The starting design was a 65-residue minibinder that lay with its third helix along the target, a DinB-like domain-containing protein from Bacillales.

Target sequence: MSEQKRKILEHYEQSIAWASGLRVLTEEQWRTPIAEGKWTIAEIIGHLHPWDEFVVSQRLPYLFKNAPLPKGPNAEDINQQAAAISRKRTKEDTISEFVAGRRKLITAIEQLEDELWTQTFRIGQTELSLFSYFSSLAEHDEHHFGQIRQICHARS

Starting binder sequence: MNKIDYLAAILYDKNPIIRDLYRRYKKIKNSGDDSEEAKKKLKEIMEDLLEIFPWYYEDMKKLKF

Co-folded model of the target and the binder:
């Protein structure tokens, strides 16, 4: 297994463990906005799931094809729908869906041939590698996990 | 602050994709080139930003290009 692949898989395994730990939050904490006018913890965790699904279904199968990538979804629509769903779902259902979806992403990454990690691909006019692509997703996770940690720390 | 300035502020040191996009963007903006070709290249950079980083949309949606 490539070292880059191992580092990415390690992030996703750790993210599952970390998100599972959010089950100890009270309902009040779970529904607390990370800042005035911003998403709650529930909405933040909820919105990550459809982006994991997008990567699995609409990016990974096409990145190394000689064909245009499928047109991405409208990000505002995805985020608004995910946020609305998270406001109606229980904490347990939201966390369980995130964990299950992220395990599917881990499986999809594991199935990527090691030689692909030495290759590049393009999105538009920009060249990427699998490592740069997944590192960007991991940075997005850590951006949001950092927001959640700050509010849980400040209130605890 | 525009969208690419925002992502560069948080990711430039960590993310080679953002460094590439930001350097290409700043090269055009700093040149003062107002040609239709320069405008097309700026549009392509912003389209790539949104296509590569759609998961940052919520953080960027109120910022201009």
């Amino acid at each position: 297994m490539s070292e880059q692949k191992r580092k990415i898989l390690e992030h996703y395994e750790q993210s599952i463990a970390w998100a599972s730990g959010l089950r100890v939050l009270t309902e009040e904490q779970w529904r607390t906005p990370i800042a005035e006018g911003k998403w709650t913890i529930a909405e933040i965790i909820g919105h990550l799931h459809p982006w994991d699904e997008f990567v699995v279904s609409q990016r990974l199968p096409y990145l190394f094809k000689n064909a245009p990538l499928p047109k991405g979804p409208n990000a505002e629509d995805i985020n608004q729908q995910a946020a609305a769903i998270s406001r109606k779902r229980t904490k347990e259902d939201t966390i369980s869906e995130f964990v299950a979806g992220r395990r599917k992403l881990i499986t999809a990454i594991e199935q990527l041939e090691d030689e692909l990690w030495t290759q590049t691909f393009r999105i538009g006019q920009t060249e990427l590698s699998l490592f740069s692509y997944f590192s960007s997703l991991a940075e997005h996770d850590e951006h949001h996990f950092g927001q959640i940690r700050q509010i849980c720390h400040a209130r605890s | 602050m525009n969208k690419i300035d925002y992502l560069a502020a948080i990711l430039y040191d960590k993310n080679p994709i953002i460094r590439d996009l930001y350097r290409r963007y700043k090269k055009i903006k700093n040149s003062g080139d107002d040609s239709e070709e320069a405008k097309k290249k700026l549009k392509e950079i912003m389209e790539d930003l949104l296509e590569i980083f759609p998961w940052y949309y919520e953080d960027m949606k109120k910022l201009k290009f």

On that helix, binder D48 and I52 met the target's I123–L128 stretch, while binder W55 and Y56 rested on a helical surface around target H140. The first two helices added contacts with target T126, L128, S132 and E139. No binder was made or assayed, and all structures and outcomes were computed. Each variant was built on the current lead, initially this design, and its mutations were kept only where stated.

The first variant combined I10K and W55P. Binder I10 had no stable contact, whereas W55 lay against target W51, Y133, L137 and H140. The predicted interaction gained strength, and this variant became the current lead. K10 hydrogen-bonded to target H143, and P55 retained contact with target W51 and the backbone hydrogen bond to H140. A large ring thus seemed dispensable at position 55, although either mutation could have produced the gain.

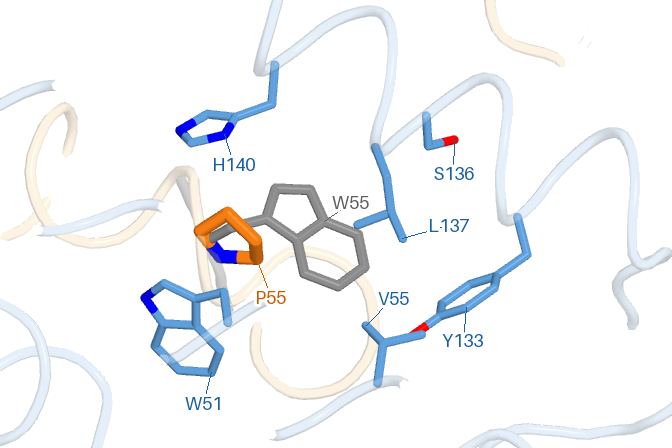
W55P beside target W51, Y133, L137 and H140, with the old side chain gray, the new one orange and target residues blue. In every panel, a dashed line is a polar contact in that particular model; only those that persist from model to model count as bonds in the text.

Y56W replaced a tyrosine that touched target H140 and H143 and hydrogen-bonded to the target backbone. The binder was predicted to hold the target about as firmly, and Y56 stayed. Tryptophan met both histidines without those bonds, suggesting that the aromatic face mattered more than the hydroxyl.

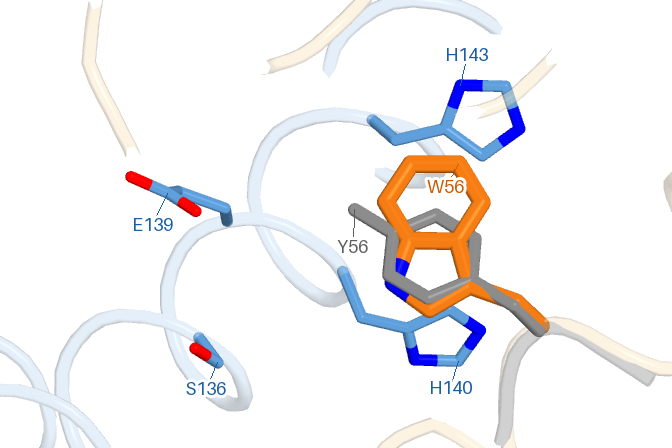
Y56W beside target E139, H140 and H143.

F53N and Y56S replaced rings lying against target S136 and the H140/H143 pair, respectively. Predicted binding was judged far worse than the current lead's. N53 hydrogen-bonded to target S136, and S56 to target H47 and H140, but P55 left target W51. The new bonds, which compete with water, probably did not repay the lost packing.

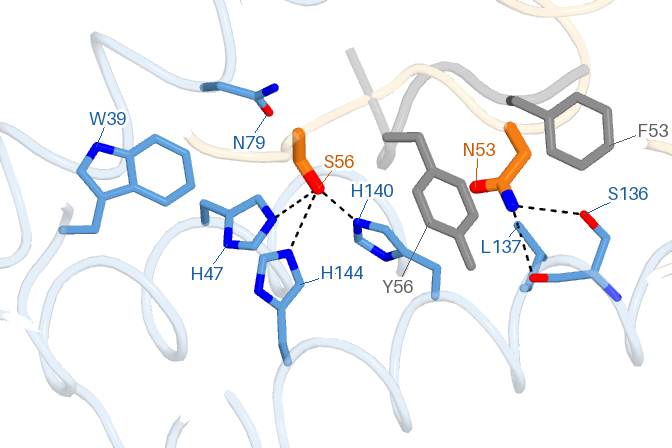
Y56S and F53N near target H47, S136 and H140.

Y6F, R24Y and P55Y came together. Binder Y6 grazed target H143, R24 hydrogen-bonded to target T126, and P55 sat against target W51 and H140. The set conferred greatly diminished predicted binding. Y55 reached target Y133 and L137, but neither F6 nor Y24 held a contact. Losing the arginine's bond may have outweighed anything the larger ring supplied.

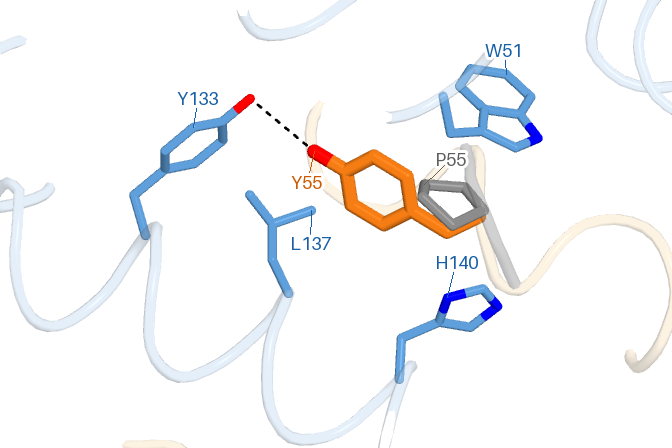
P55Y among target W51, Y133, L137 and H140.

P54G altered a third-helix proline resting on target W51. The modelled interaction gained strength, and the mutation joined the current lead. G54 only brushed target W51, A75 and N79, while binder E51 shifted its packing from target R59 to K71. Glycine's flexibility may have eased the backbone next to P55, since the contacts alone offered no clear explanation.

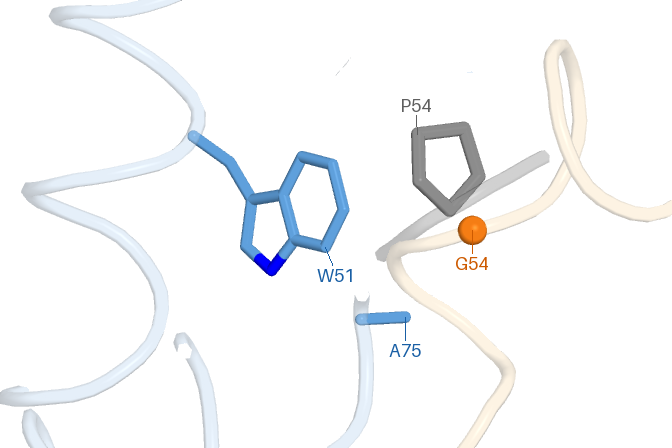
P54G beside target W51 and A75.

Y56L and E58M changed the tyrosine on target H140 and H143 and the glutamate on target W39. The binder was expected to hold the target far less firmly. M58 kept its partner, but L56 settled against target L137 and H140, away from H143, and K10 and P55 lost their hydrogen bonds. Leucine was probably a poor substitute for a flat ring across the histidines.

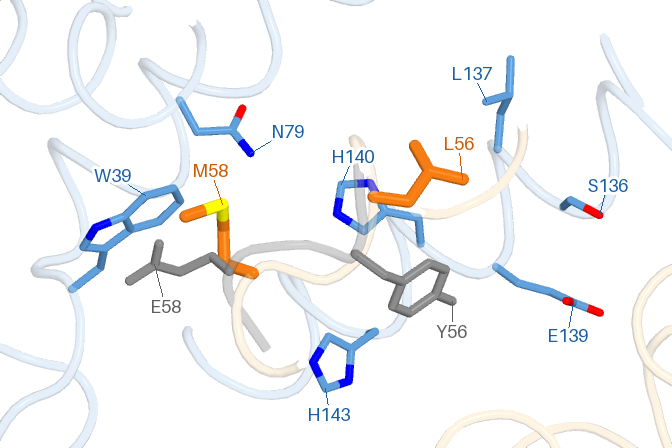
Y56L and E58M near target W39, L137, H140 and H143.

L11N, I52L and Y57R affected separate patches: L11 touched target E139, I52 touched target I123, T126 and L128, and Y57 touched target A75 and E76. Computed binding was judged far worse. R57 formed a salt bridge with target E76, N11 disengaged, and L52 exchanged target L128 for Y133. The charge pair apparently could not offset the disturbed packing and the lost hydrogen bonds of binder K10 and R24.

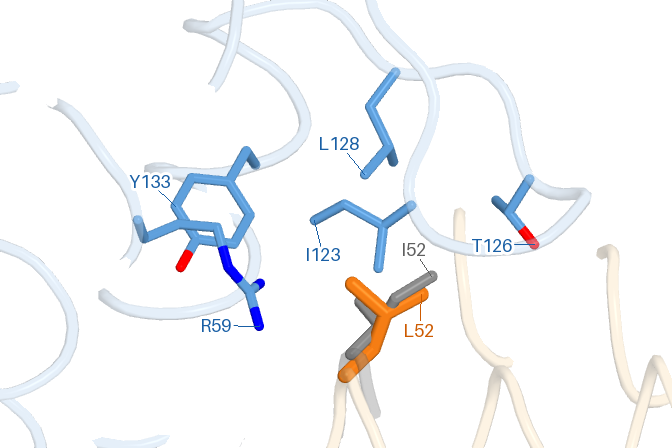
I52L among target I123, T126, L128 and Y133.

D48E, Y57S and E58L all fell in the third helix. D48 hydrogen-bonded to target Q125 and T126, Y57 covered target A75 and E76, and E58 leaned on target W39. Together they conferred diminished predicted binding. E48 kept the bonds but no longer packed against target T126, while S57 and L58 reached target N79. A looser fit at position 48 or the missing tyrosine ring may have been responsible.

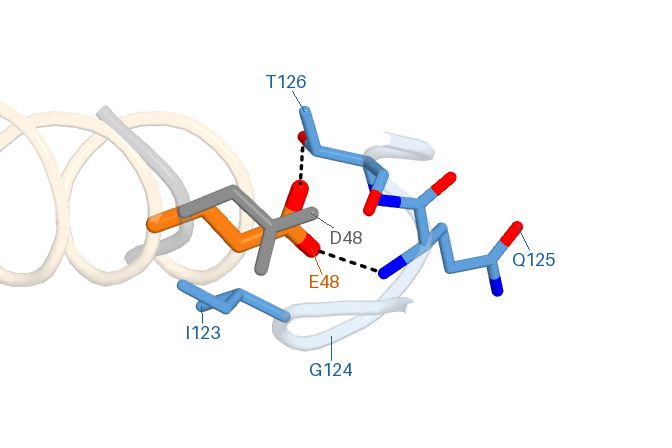
D48E beside target G124, Q125 and T126.

N2T, L11Y and D59E followed. N2 had no lasting contact, L11 lay against target E139, and D59 hydrogen-bonded to target H143. The predicted interaction gained strength, and all three mutations entered the current lead. T2 remained unengaged, Y11 kept its partner, and E59 touched target H143 without the bond. Nearby, P55 reached target L137, and Y56 moved from target H143 to S136. This resettling may have helped, but no single mutation could be credited.

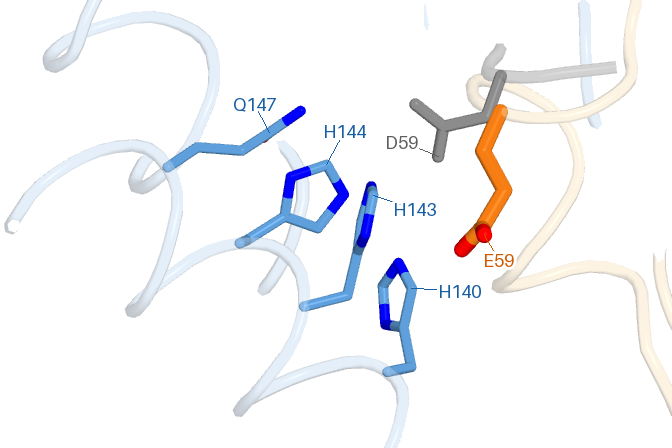
D59E near target H140, H143 and H144.

E44L, P55T and Y56D replaced residues touching, respectively, target Q125, the W51/L137/H140 patch, and S136 and H140. In the model, the binder held the target far less firmly. L44 stayed in contact, but T55 lost target L137 and H140, and D56 lost target S136. Polar side chains probably covered this surface poorly, and aspartate brought a negative charge near target E139.

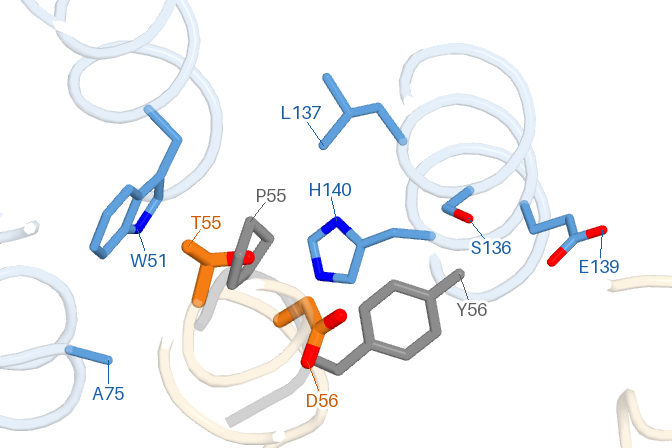
Y56D and P55T near target W51, S136, L137, E139 and H140.

L21P changed a second-helix leucine that only skimmed target T126. Predicted binding was judged far worse. Proline made similarly faint contact, yet binder K10 and N15 lost their hydrogen bonds to the target. Because proline lacks the amide hydrogen that stabilizes a helix, it plausibly distorted the scaffold supporting them.

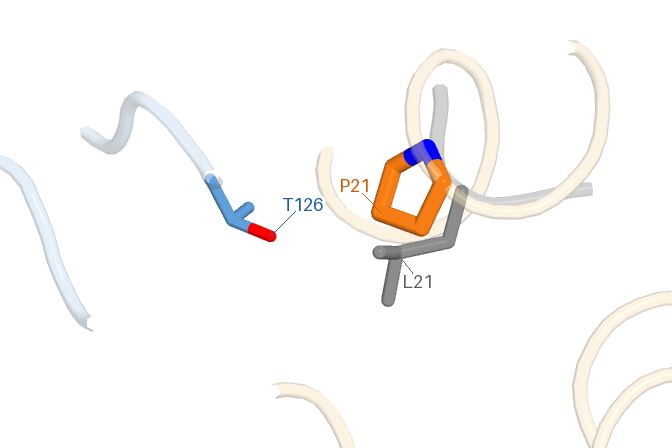
L21P beside target T126.

R24S, I52V and E58W altered the arginine bonded to target T126, the isoleucine spanning target I123, T126 and L128, and the glutamate on target W39. They conferred sharply diminished computed binding. W58 kept its partner, but S24 fell out of contact and V52 reached only target I123. The shorter side chains likely loosened the grip on the target's strands.

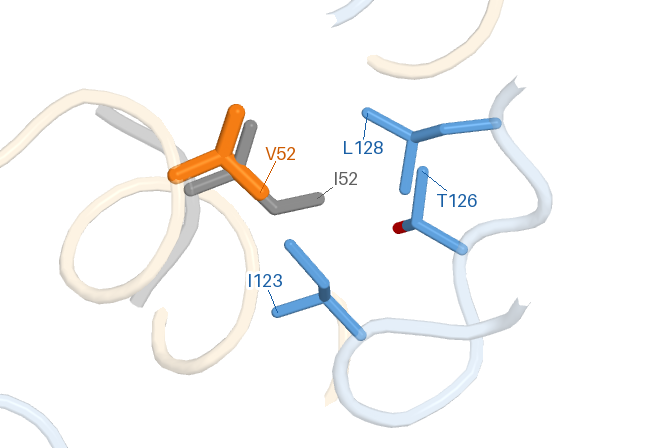
I52V beside target I123, T126 and L128.

E51W and P55H replaced a glutamate salt-bridged to target R59 and the proline on target W51, L137 and H140. The predicted interaction lost strength against the current lead. The new tryptophan spread over target L69, P70, K71, I123 and G124, and H55 kept proline's partners. Broader packing may not have compensated for losing a negative charge beside target R59 and K71.

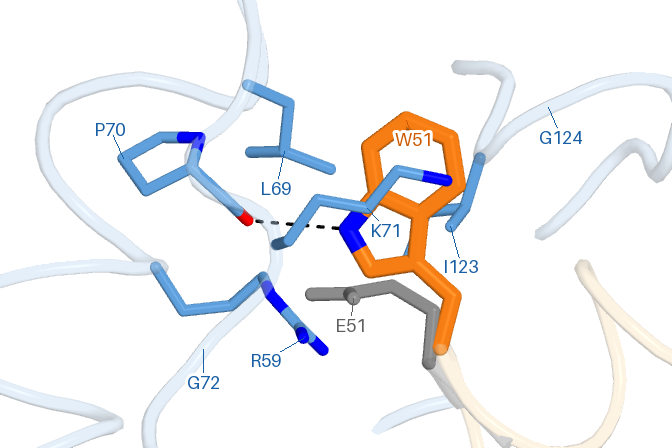
E51W among target R59, P70, K71 and I123.

R24L and I52M again changed the arginine bonded to target T126 and the isoleucine across the target's strands. The binder was predicted to hold the target far less firmly. Its placement was too uncertain for new contacts to be assigned, although leucine's side chain could not have supplied arginine's hydrogen bond.

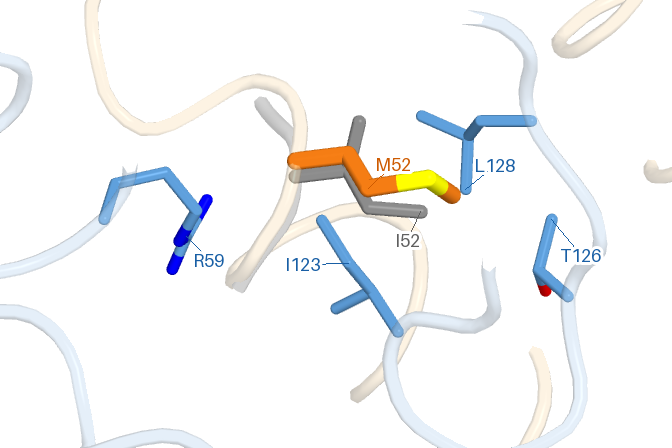
I52M, superimposed on the earlier design's pose, near target I123, T126 and L128.

N15H changed a loop asparagine hydrogen-bonded to target S136. Modelled binding was judged worse. H15 rested against target S136 and E139 without that bond, and binder K14 stopped packing against target E139. The site seemed to prefer a compact hydrogen-bonding amide to a ring.

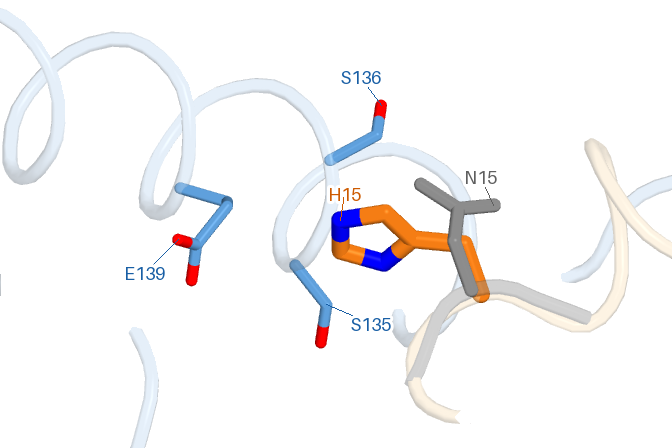
N15H beside target S135, S136 and E139.

I17V, D20N and Y56W were combined. I17 touched target L128 and S132, D20 grazed target T126, and Y56 met target S136 and H140. They conferred essentially no change in predicted binding and were not kept. V17 and N20 preserved the earlier contacts, and W56 lay across target H140 and H143, again suggesting that either aromatic residue could serve.

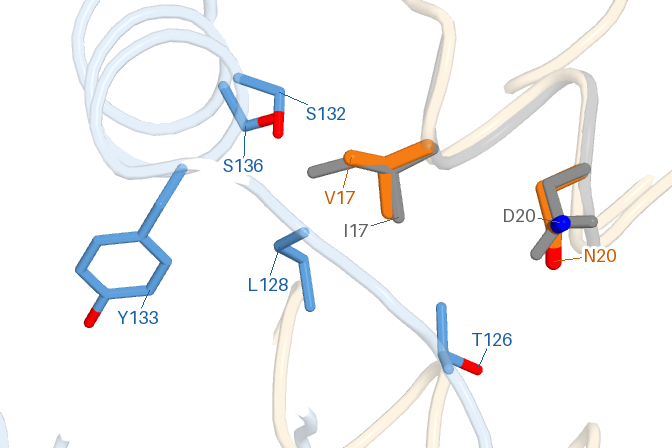
I17V and D20N near target T126, L128 and S132.

K10E, K14Q and D48E replaced the lysine bonded to target H143, a loop lysine salt-bridged to target E139, and the aspartate bonded to target Q125 and T126. The predicted interaction lost much of its strength. E48 preserved its hydrogen bonds, but E10 disengaged and Q14 scarcely reached target E139. Removing positive charge near that glutamate was a plausible cause, though D48E may have contributed.

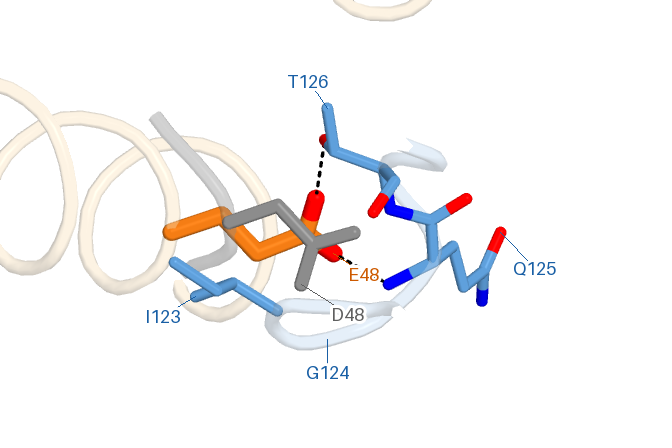
D48E near target I123, G124, Q125 and T126.

The best design overall carried N2T, I10K, L11Y, P54G, W55P and D59E. It was predicted to bind far better than the starting design, with a confidently modelled interface.

Final binder sequence: MTKIDYLAAKYYDKNPIIRDLYRRYKKIKNSGDDSEEAKKKLKEIMEDLLEIFGPYYEEMKKLKF

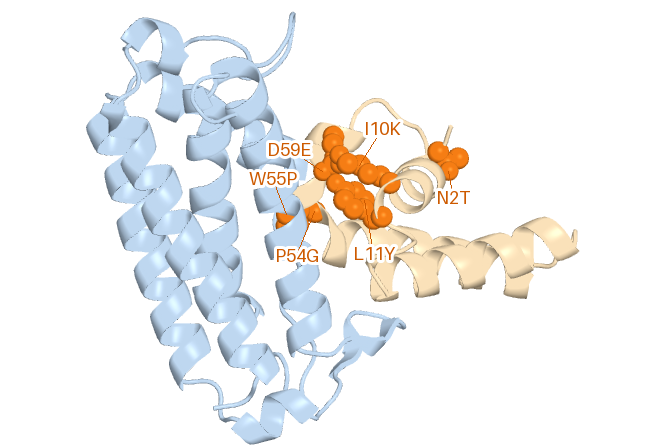
The final complex, with the target pale blue, the binder pale orange and side chains that differ from the start shown as orange spheres.

The predictions favored a binder that gripped both the target's strands and its neighboring helices. At the strands, this meant a short carboxylate at binder position 48 bonding to target Q125 and T126, isoleucine at 52 spanning target I123 and L128, and arginine at 24 reaching target T126. At the helices, it meant glycine at binder position 54, proline at 55 and tyrosine or tryptophan at 56 over target H140, with tyrosine at 57 on target A75 and E76. Around these, the favored polar pairs were binder K10 with target H143, K14 with target E139, N15 with target S136, and E51 with target R59.

The predictions disfavored proline at binder position 21 and histidine at 15. Less certainly, because the mutations came in groups, they also disfavored nonaromatic residues at 56, replacement of R24, D48, I52 or P55, and removal of the lysines at 10 and 14.